# Nanobody variants against a Bacteriovorax transcriptional regulator

The target is the transcriptional regulatory protein, C-terminal domain protein, from Bacteriovorax sp. BSW11_IV.

Target sequence: MNKINEAKARNNSTDEIYLVHEDMKLNKKLQTLAINGSDVSISQTEFKFLCYLIHHKDKLIPRDEIVTNVWGENFYITKNNFNTHVSNLRRKIVESIYTIYAIKGAGIKFSKKEI

Starting nanobody, numbered sequentially: EVQLLESGGGLVQAGDSLRLSCAASGRTSRLLAYGWFRQAPGKEREFVAAIVWRDGTTYYADSVKGRFTISRDNAKNTVYLQMNSLKPEDTAIYYCAATAVVQDVGTDWDLGFDYWGQGTQVTVSS

The two are predicted to dock like this:
Amino acid sequence: MNKINEAKARNNSTDEIYLVHEDMKLNKKLQTLAINGSDVSISQTEFKFLCYLIHHKDKLIPRDEIVTNVWGENFYITKNNFNTHVSNLRRKIVESIYTIYAIKGAGIKFSKKEI
Amino acid sequence: EVQLLESGGGLVQAGDSLRLSCAASGRTSRLLAYGWFRQAPGKEREFVAAIVWRDGTTYYADSVKGRFTISRDNAKNTVYLQMNSLKPEDTAIYYCAATAVVQDVGTDWDLGFDYWGQGTQVTVSS
Repeated sequence: MNKINEAKARNNSTDEIYLVHEDMKLNKKLQTLAINGSDVSISQTEFKFLCYLIHHKDKLIPRDEIVTNVWGENFYITKNNFNTHVSNLRRKIVESIYTIYAIKGAGIKFSKKEI
Repeated sequence: EVQLLESGGGLVQAGDSLRLSCAASGRTSRLLAYGWFRQAPGKEREFVAAIVWRDGTTYYADSVKGRFTISRDNAKNTVYLQMNSLKPEDTAIYYCAATAVVQDVGTDWDLGFDYWGQGTQVTVSS
């Protein structure tokens, strides 16, 4: 194996730990986020939340479903605490072409920003 | 970053009027809407009013329709809440809020705001 083939093999291996979604690059092993090539400070819970949103892009997700899948079954969260988590994540991804929309009586949706 | 500073709160009698102000500063050019929320002791924070920057459309909670008016002064980067015919039930801490995200009708205003002021107390005595 020459040096070029070894570099390609290493690149293929590292691609398996990344989730790339347009302007976002998530390292699934280290739980890190970069937007447009710039690192964004993100907690483990926020990373899990964002991954869930990306997998359900453009779909309306009820609050209870998010709480269950990000924090776990039987986890209690107040309405205000949930809203704070949504707001924190939305602000951390503010430089992305994506955002988190809130739909009255229904939940949230991760989608491209409207102009 | 965005900072919101409320003023104009105080103690008033039932039936009085009061005008709240919210001065916005920092990176405000991306903000698409402003709102007012309130929280009474022991209660969840609730939506009061919102104004959409793009077209000036206003939204009100049913409990304040006809009594409260939200408005904006673009030159001063300031949002107002004119509160008329105040009732003891209006007693609360009033928060100014702002968002870079707006969906028209159907927006969950409780979830839609990312920037918050520290609040100003309004007390309406009987």

All structures and binding effects here are predictions rather than measurements, and they may be mistaken.

## F113Q+D114E

From what the model says, F113Q+D114E likely diminishes binding. In the binder's CDR3 loop, F113 only grazes target S87 and R90, while D114 hydrogen-bonds to S87 and R91 and forms a salt bridge with R90. The variant has no reliable pose. Glutamate's extra length may upset that network, but either swap could be responsible.

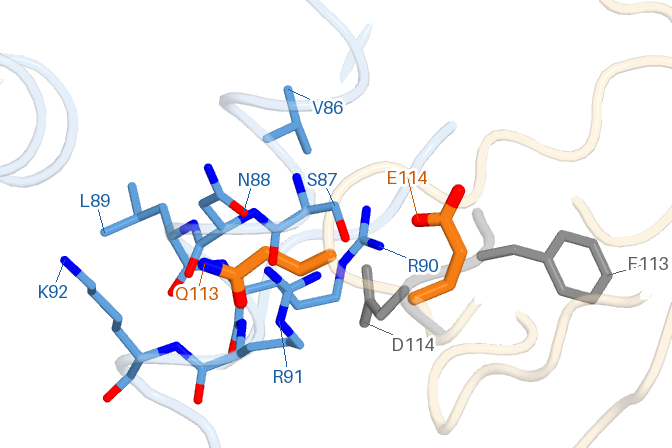
F113Q+D114E overlaid on the earlier pose near S87, R90 and R91, with old side chains gray, new ones orange and target residues blue. The close-ups each come from a single predicted structure, whose polar contacts are dashed; the description keeps to bonds found in a majority of the models.

## R30K+T107I

Here R30K+T107I keeps predicted binding steady. In CDR1, lysine preserves the salt bridge to target E95 but loses arginine's packing on V94. Position 107 in CDR3 hardly meets the target with either side chain. The starting sequence remains the working design.

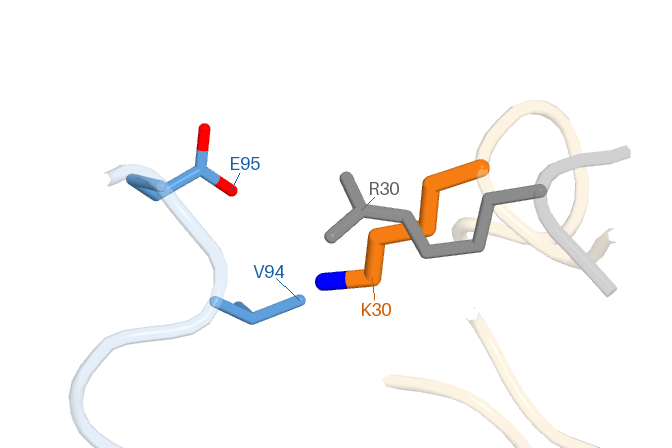
R30K beside target V94 and E95.

## F113K+D114E

It would seem that F113K+D114E leaves predicted affinity lower. Again no dependable pose emerges. D114E is a suspect in both losses, but each also puts a polar residue at 113, and lysine could be repelled by target R90.

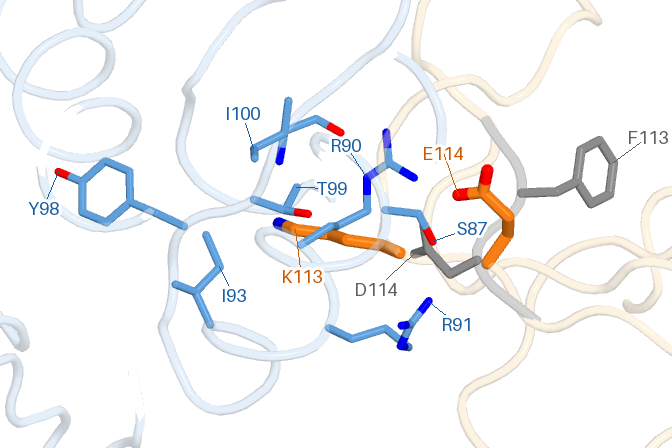
F113K+D114E overlaid on the earlier pose near target S87, R90 and R91.

## F113M

F113M is expected to improve binding. Position 113 gains a backbone hydrogen bond with target S87. Binder L111 adds packing on V86 and I108, and binder D110 gains a hydrogen bond to N83, though D114 loses one to S87. A flexible hydrophobic side chain may let the loop settle better than a ring does. F113M joins the working design.

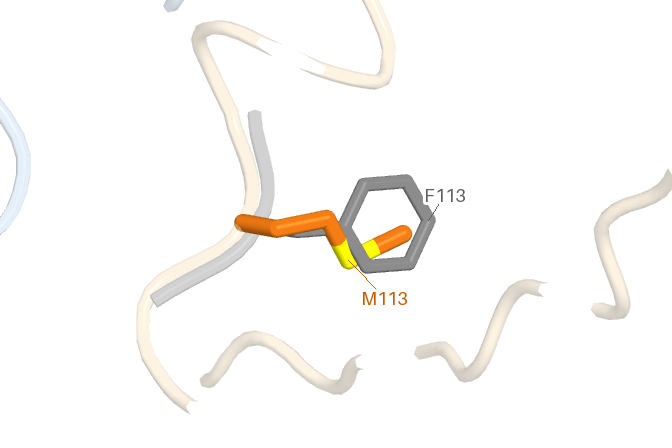
F113M, with no target residue near enough to draw.

## Y115K

With Y115K, the modelled binder holds the target far less firmly. The tyrosine, in CDR3, packs against target R91, and with lysine no trustworthy pose is found. Aromatic rings pair well with arginine, so the likely cost is trading that partnership for repulsion between positive charges.

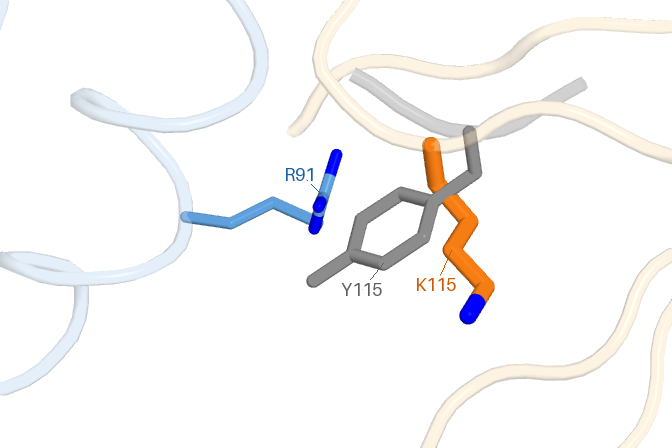
Y115K beside target R91.

## D108L+Y115I

From what the model says, D108L+Y115I likely diminishes binding sharply. Binder D108 makes a backbone-to-backbone hydrogen bond with target A102 and packs on A102 and K104. The variant cannot be placed with confidence. Losing the ring at 115 may again matter, as may losing an acid near K104.

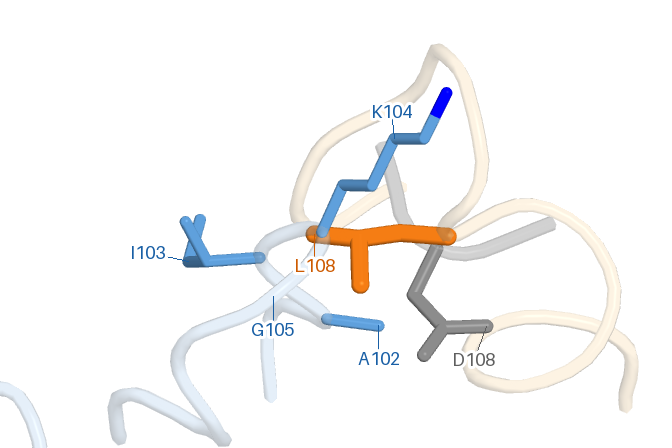
D108L overlaid on the earlier pose beside target A102, I103 and K104.

## V101T+L111A

Here V101T+L111A leaves predicted binding about level. At binder 101 in CDR3, threonine gives up packing on target R90 and T99, hydrogen-bonds to T99 instead, and still rests on target Y101. Alanine at 111 loses F82, V86, A102 and I108, keeping N83 and the backbone hydrogen bond to R90. Either the new bond compensates or leucine's packing matters less than it appears. Neither swap is kept.

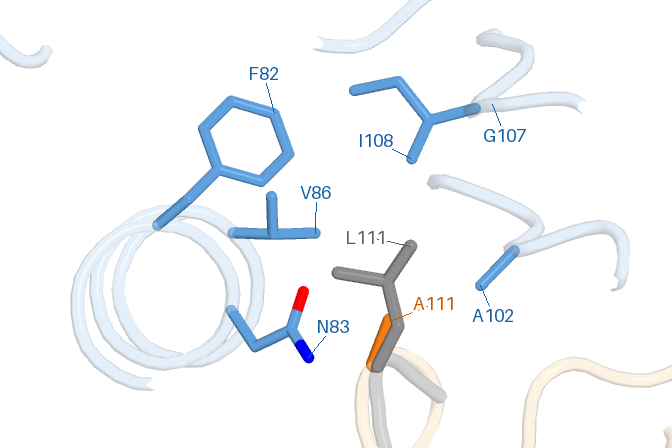
L111A among target F82, N83, V86, A102 and I108.

## G106D+G112A

It would seem that G106D+G112A leaves predicted affinity higher. Both CDR3 positions retain their backbone hydrogen bonds, 106 with target K104 and 112 with R90. Binder Q103 picks up packing on target Y101, and D114 recovers its bond to S87, while D110 loses its bond to N83. Replacing glycines may stiffen the loop, and aspartate may suit the nearby lysine, although no salt bridge appears. Both swaps enter the working design.

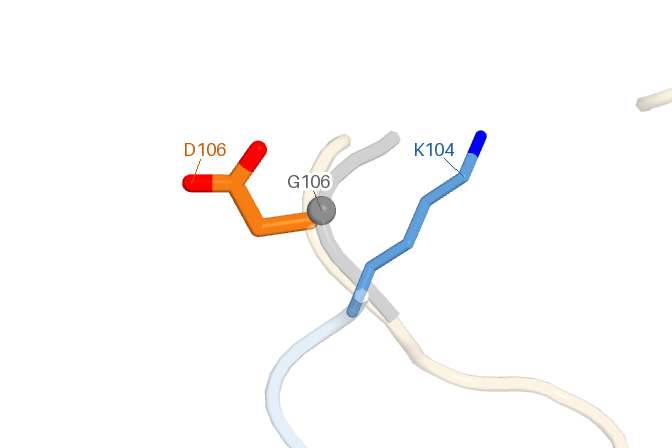
G106D beside target K104.

## L111E+D114Y

L111E+D114Y is expected to weaken binding greatly. No convincing pose remains. Glutamate brings a charge to the position facing hydrophobic target F82, V86 and I108, and tyrosine removes the acid that pairs with R90. Either could account for the loss.

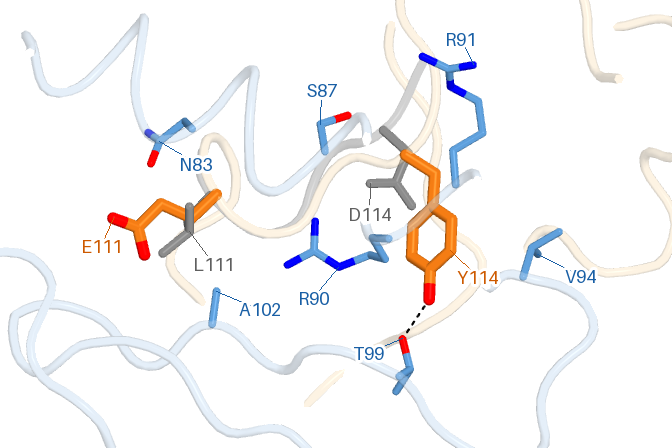
L111E+D114Y near target N83, S87, R90, R91 and A102.

## T107M+Y115F

With T107M+Y115F, the modelled binder holds the target about as firmly. Methionine, like threonine, only brushes target A102 and K104. Phenylalanine packs on R91 as tyrosine does, suggesting that the ring matters more than the hydroxyl. Elsewhere, binder V105 and D106 add packing, while binder D104 approaches the like charge of target E114. The working design is unchanged.

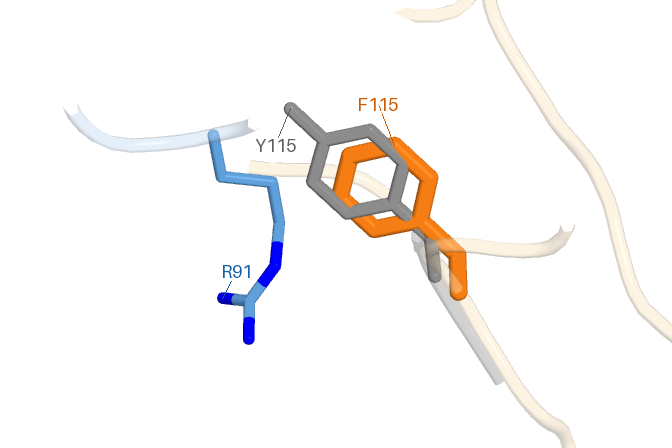
Y115F beside target R91.

## R30K+L111F

From what the model says, R30K+L111F likely diminishes binding by a wide margin. This time K30 makes no lasting contact, so the salt bridge to target E95 is gone. F111 keeps F82 and N83 but trades V86, A102 and I108 for R63 and K79. Since R30K is tolerated alongside T107I, a ring too bulky for this site is the likelier cause, though it is never tested alone.

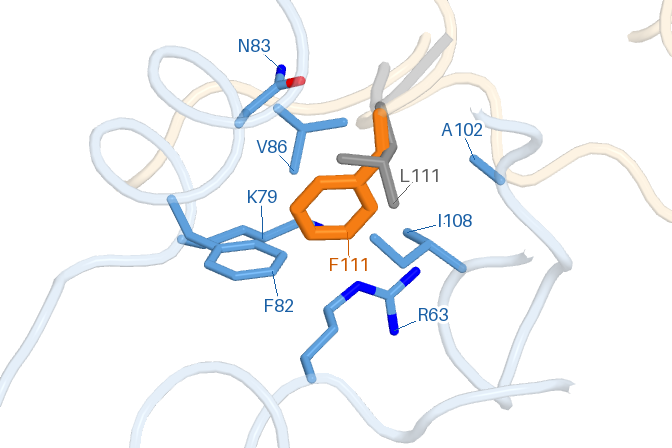
L111F among target R63, K79, F82, N83, V86, A102 and I108.

## D110N+L111I

Here D110N+L111I lowers predicted binding. Binder D110 lightly touches target K79, N80 and N83, whereas neutral asparagine reaches only N83. Isoleucine loses F82 and I108. Alanine at 111 loses more packing without a net penalty in its variant, so the missing charge near K79 or isoleucine's branched shape may be the better explanation.

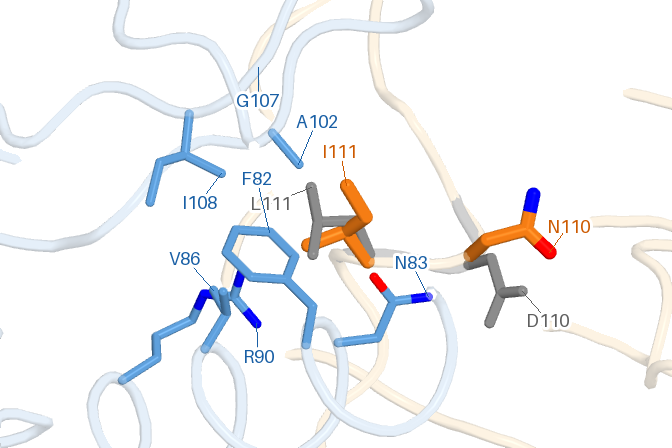
D110N+L111I near target F82, N83, V86, A102 and I108.

## D104G+D110E

It would seem that D104G+D110E leaves predicted affinity higher. Binder 104, in CDR3, has no persistent contact before or after, and E110 skims target K79, N80 and N83 just as aspartate does. The gains lie elsewhere: binder Q103 and D108 pack on target I103, and V105 adds a backbone hydrogen bond with K104. Glycine may help the loop lie along this strand, but the two effects cannot be separated. The working design takes both swaps.

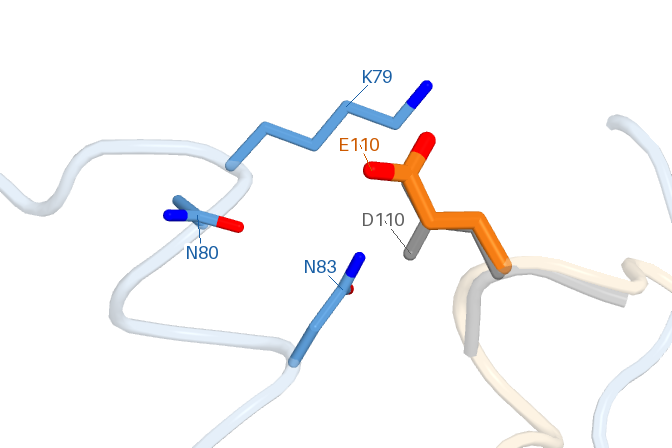
D110E beside target K79, N80 and N83.

## T99V+V102L

T99V+V102L is expected to weaken binding severely. In CDR3, binder 99 has no stable target contact and 102 only grazes target Y101, before and after. Yet binder R30 loses packing on V94, V101 loses R90, and V105 loses its bond to K104, against one backbone bond gained between D114 and R91. This suggests an indirect effect on loop shape.

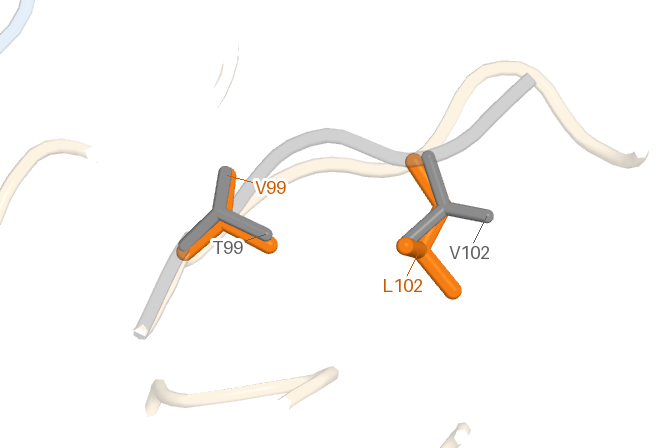
T99V+V102L, with no target residue near enough to draw.

## V101Y

With V101Y, the modelled binder holds the target less firmly. The tyrosine keeps valine's packing on target R90, T99 and Y101 and also reaches K113. Binder D114 gains a backbone bond to R91, but V105 loses its bond to K104. The larger side chain may nudge the loop off the target strand.

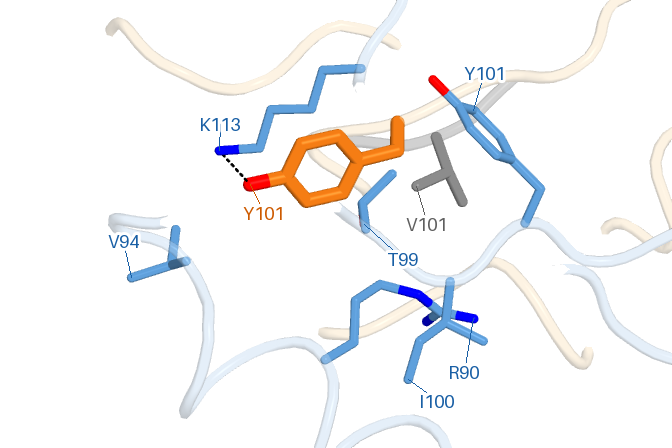
Binder V101Y among target R90, T99, Y101 and K113.

## T99V+V101Y

From what the model says, T99V+V101Y likely diminishes binding a great deal. Binder V105 again loses its bond to target K104, and the new tyrosine now misses R90 too. The drop exceeds that of V101Y alone, which implicates T99V. With no steady target contact there, threonine's hydroxyl may instead support the loop from within.

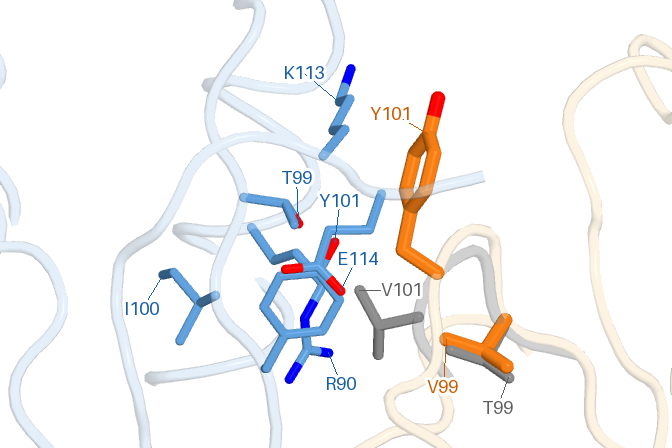
Binder T99V+V101Y near target R90, T99, Y101 and K113.

## W109Y

Here W109Y lowers predicted binding. Neither ring at this CDR3 position stays in contact with the target, so the contacts do not explain the result. Tryptophan may help hold the loop in shape, and the working design keeps it.

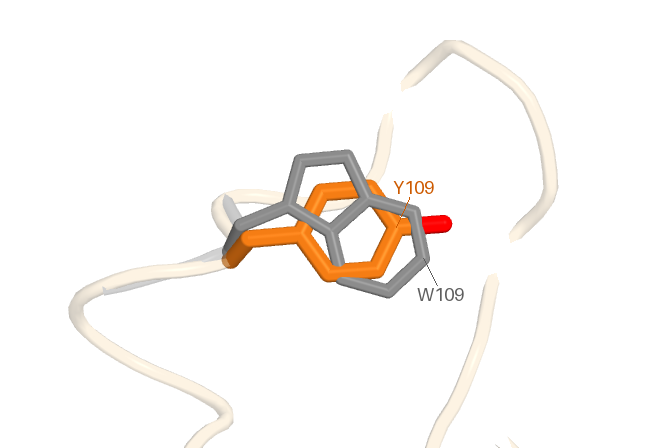
W109Y, with no target residue near enough to draw.

## The final design and what the target wants

The best design carries D104G+G106D+D110E+G112A+F113M. It is predicted to bind far better than the start, with moderate confidence in the modelled interface.

Final sequence: EVQLLESGGGLVQAGDSLRLSCAASGRTSRLLAYGWFRQAPGKEREFVAAIVWRDGTTYYADSVKGRFTISRDNAKNTVYLQMNSLKPEDTAIYYCAATAVVQGVDTDWELAMDYWGQGTQVTVSS

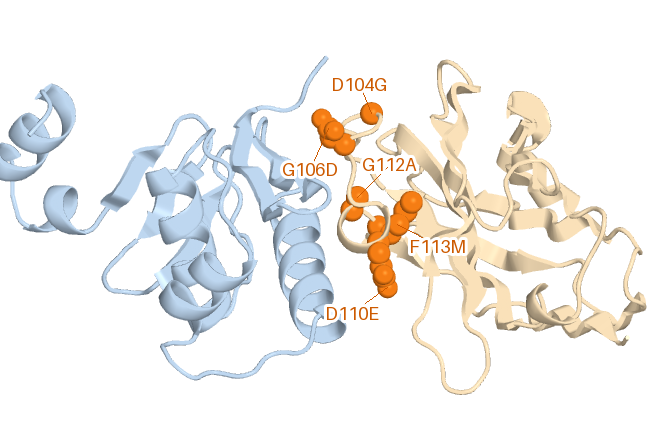
The final complex, with the target pale blue, the binder pale orange and the changed side chains as orange spheres.

The predictions favor a CDR3 that spans the target's helix around N83 to R91 and its strand around Y101 to I103. Backbone hydrogen bonds tie binder 105, 106 and 108 to target K104 and A102, and binder 111 and 112 to R90. From CDR1, R30 adds a salt bridge to target E95.

Among binder side chains, they favor aspartate at 114 against target R90, an aromatic ring at 115 against R91, and leucine at 111 against the hydrophobic patch, though alanine there is tolerated alongside V101T. Position 101 suits a small residue, 113 methionine, and 110 probably an acid. The pairs G106D+G112A and D104G+D110E help without new contacts of their own, perhaps by shaping the loop.

The predictions argue against lysine at binder 115 and tyrosine at 101. On evidence from paired swaps, they also discourage bulk or charge at 111, polar residues at 113, and replacing D108 or D114. Binder T99 and W109 are best retained, even though neither makes steady contact with the target.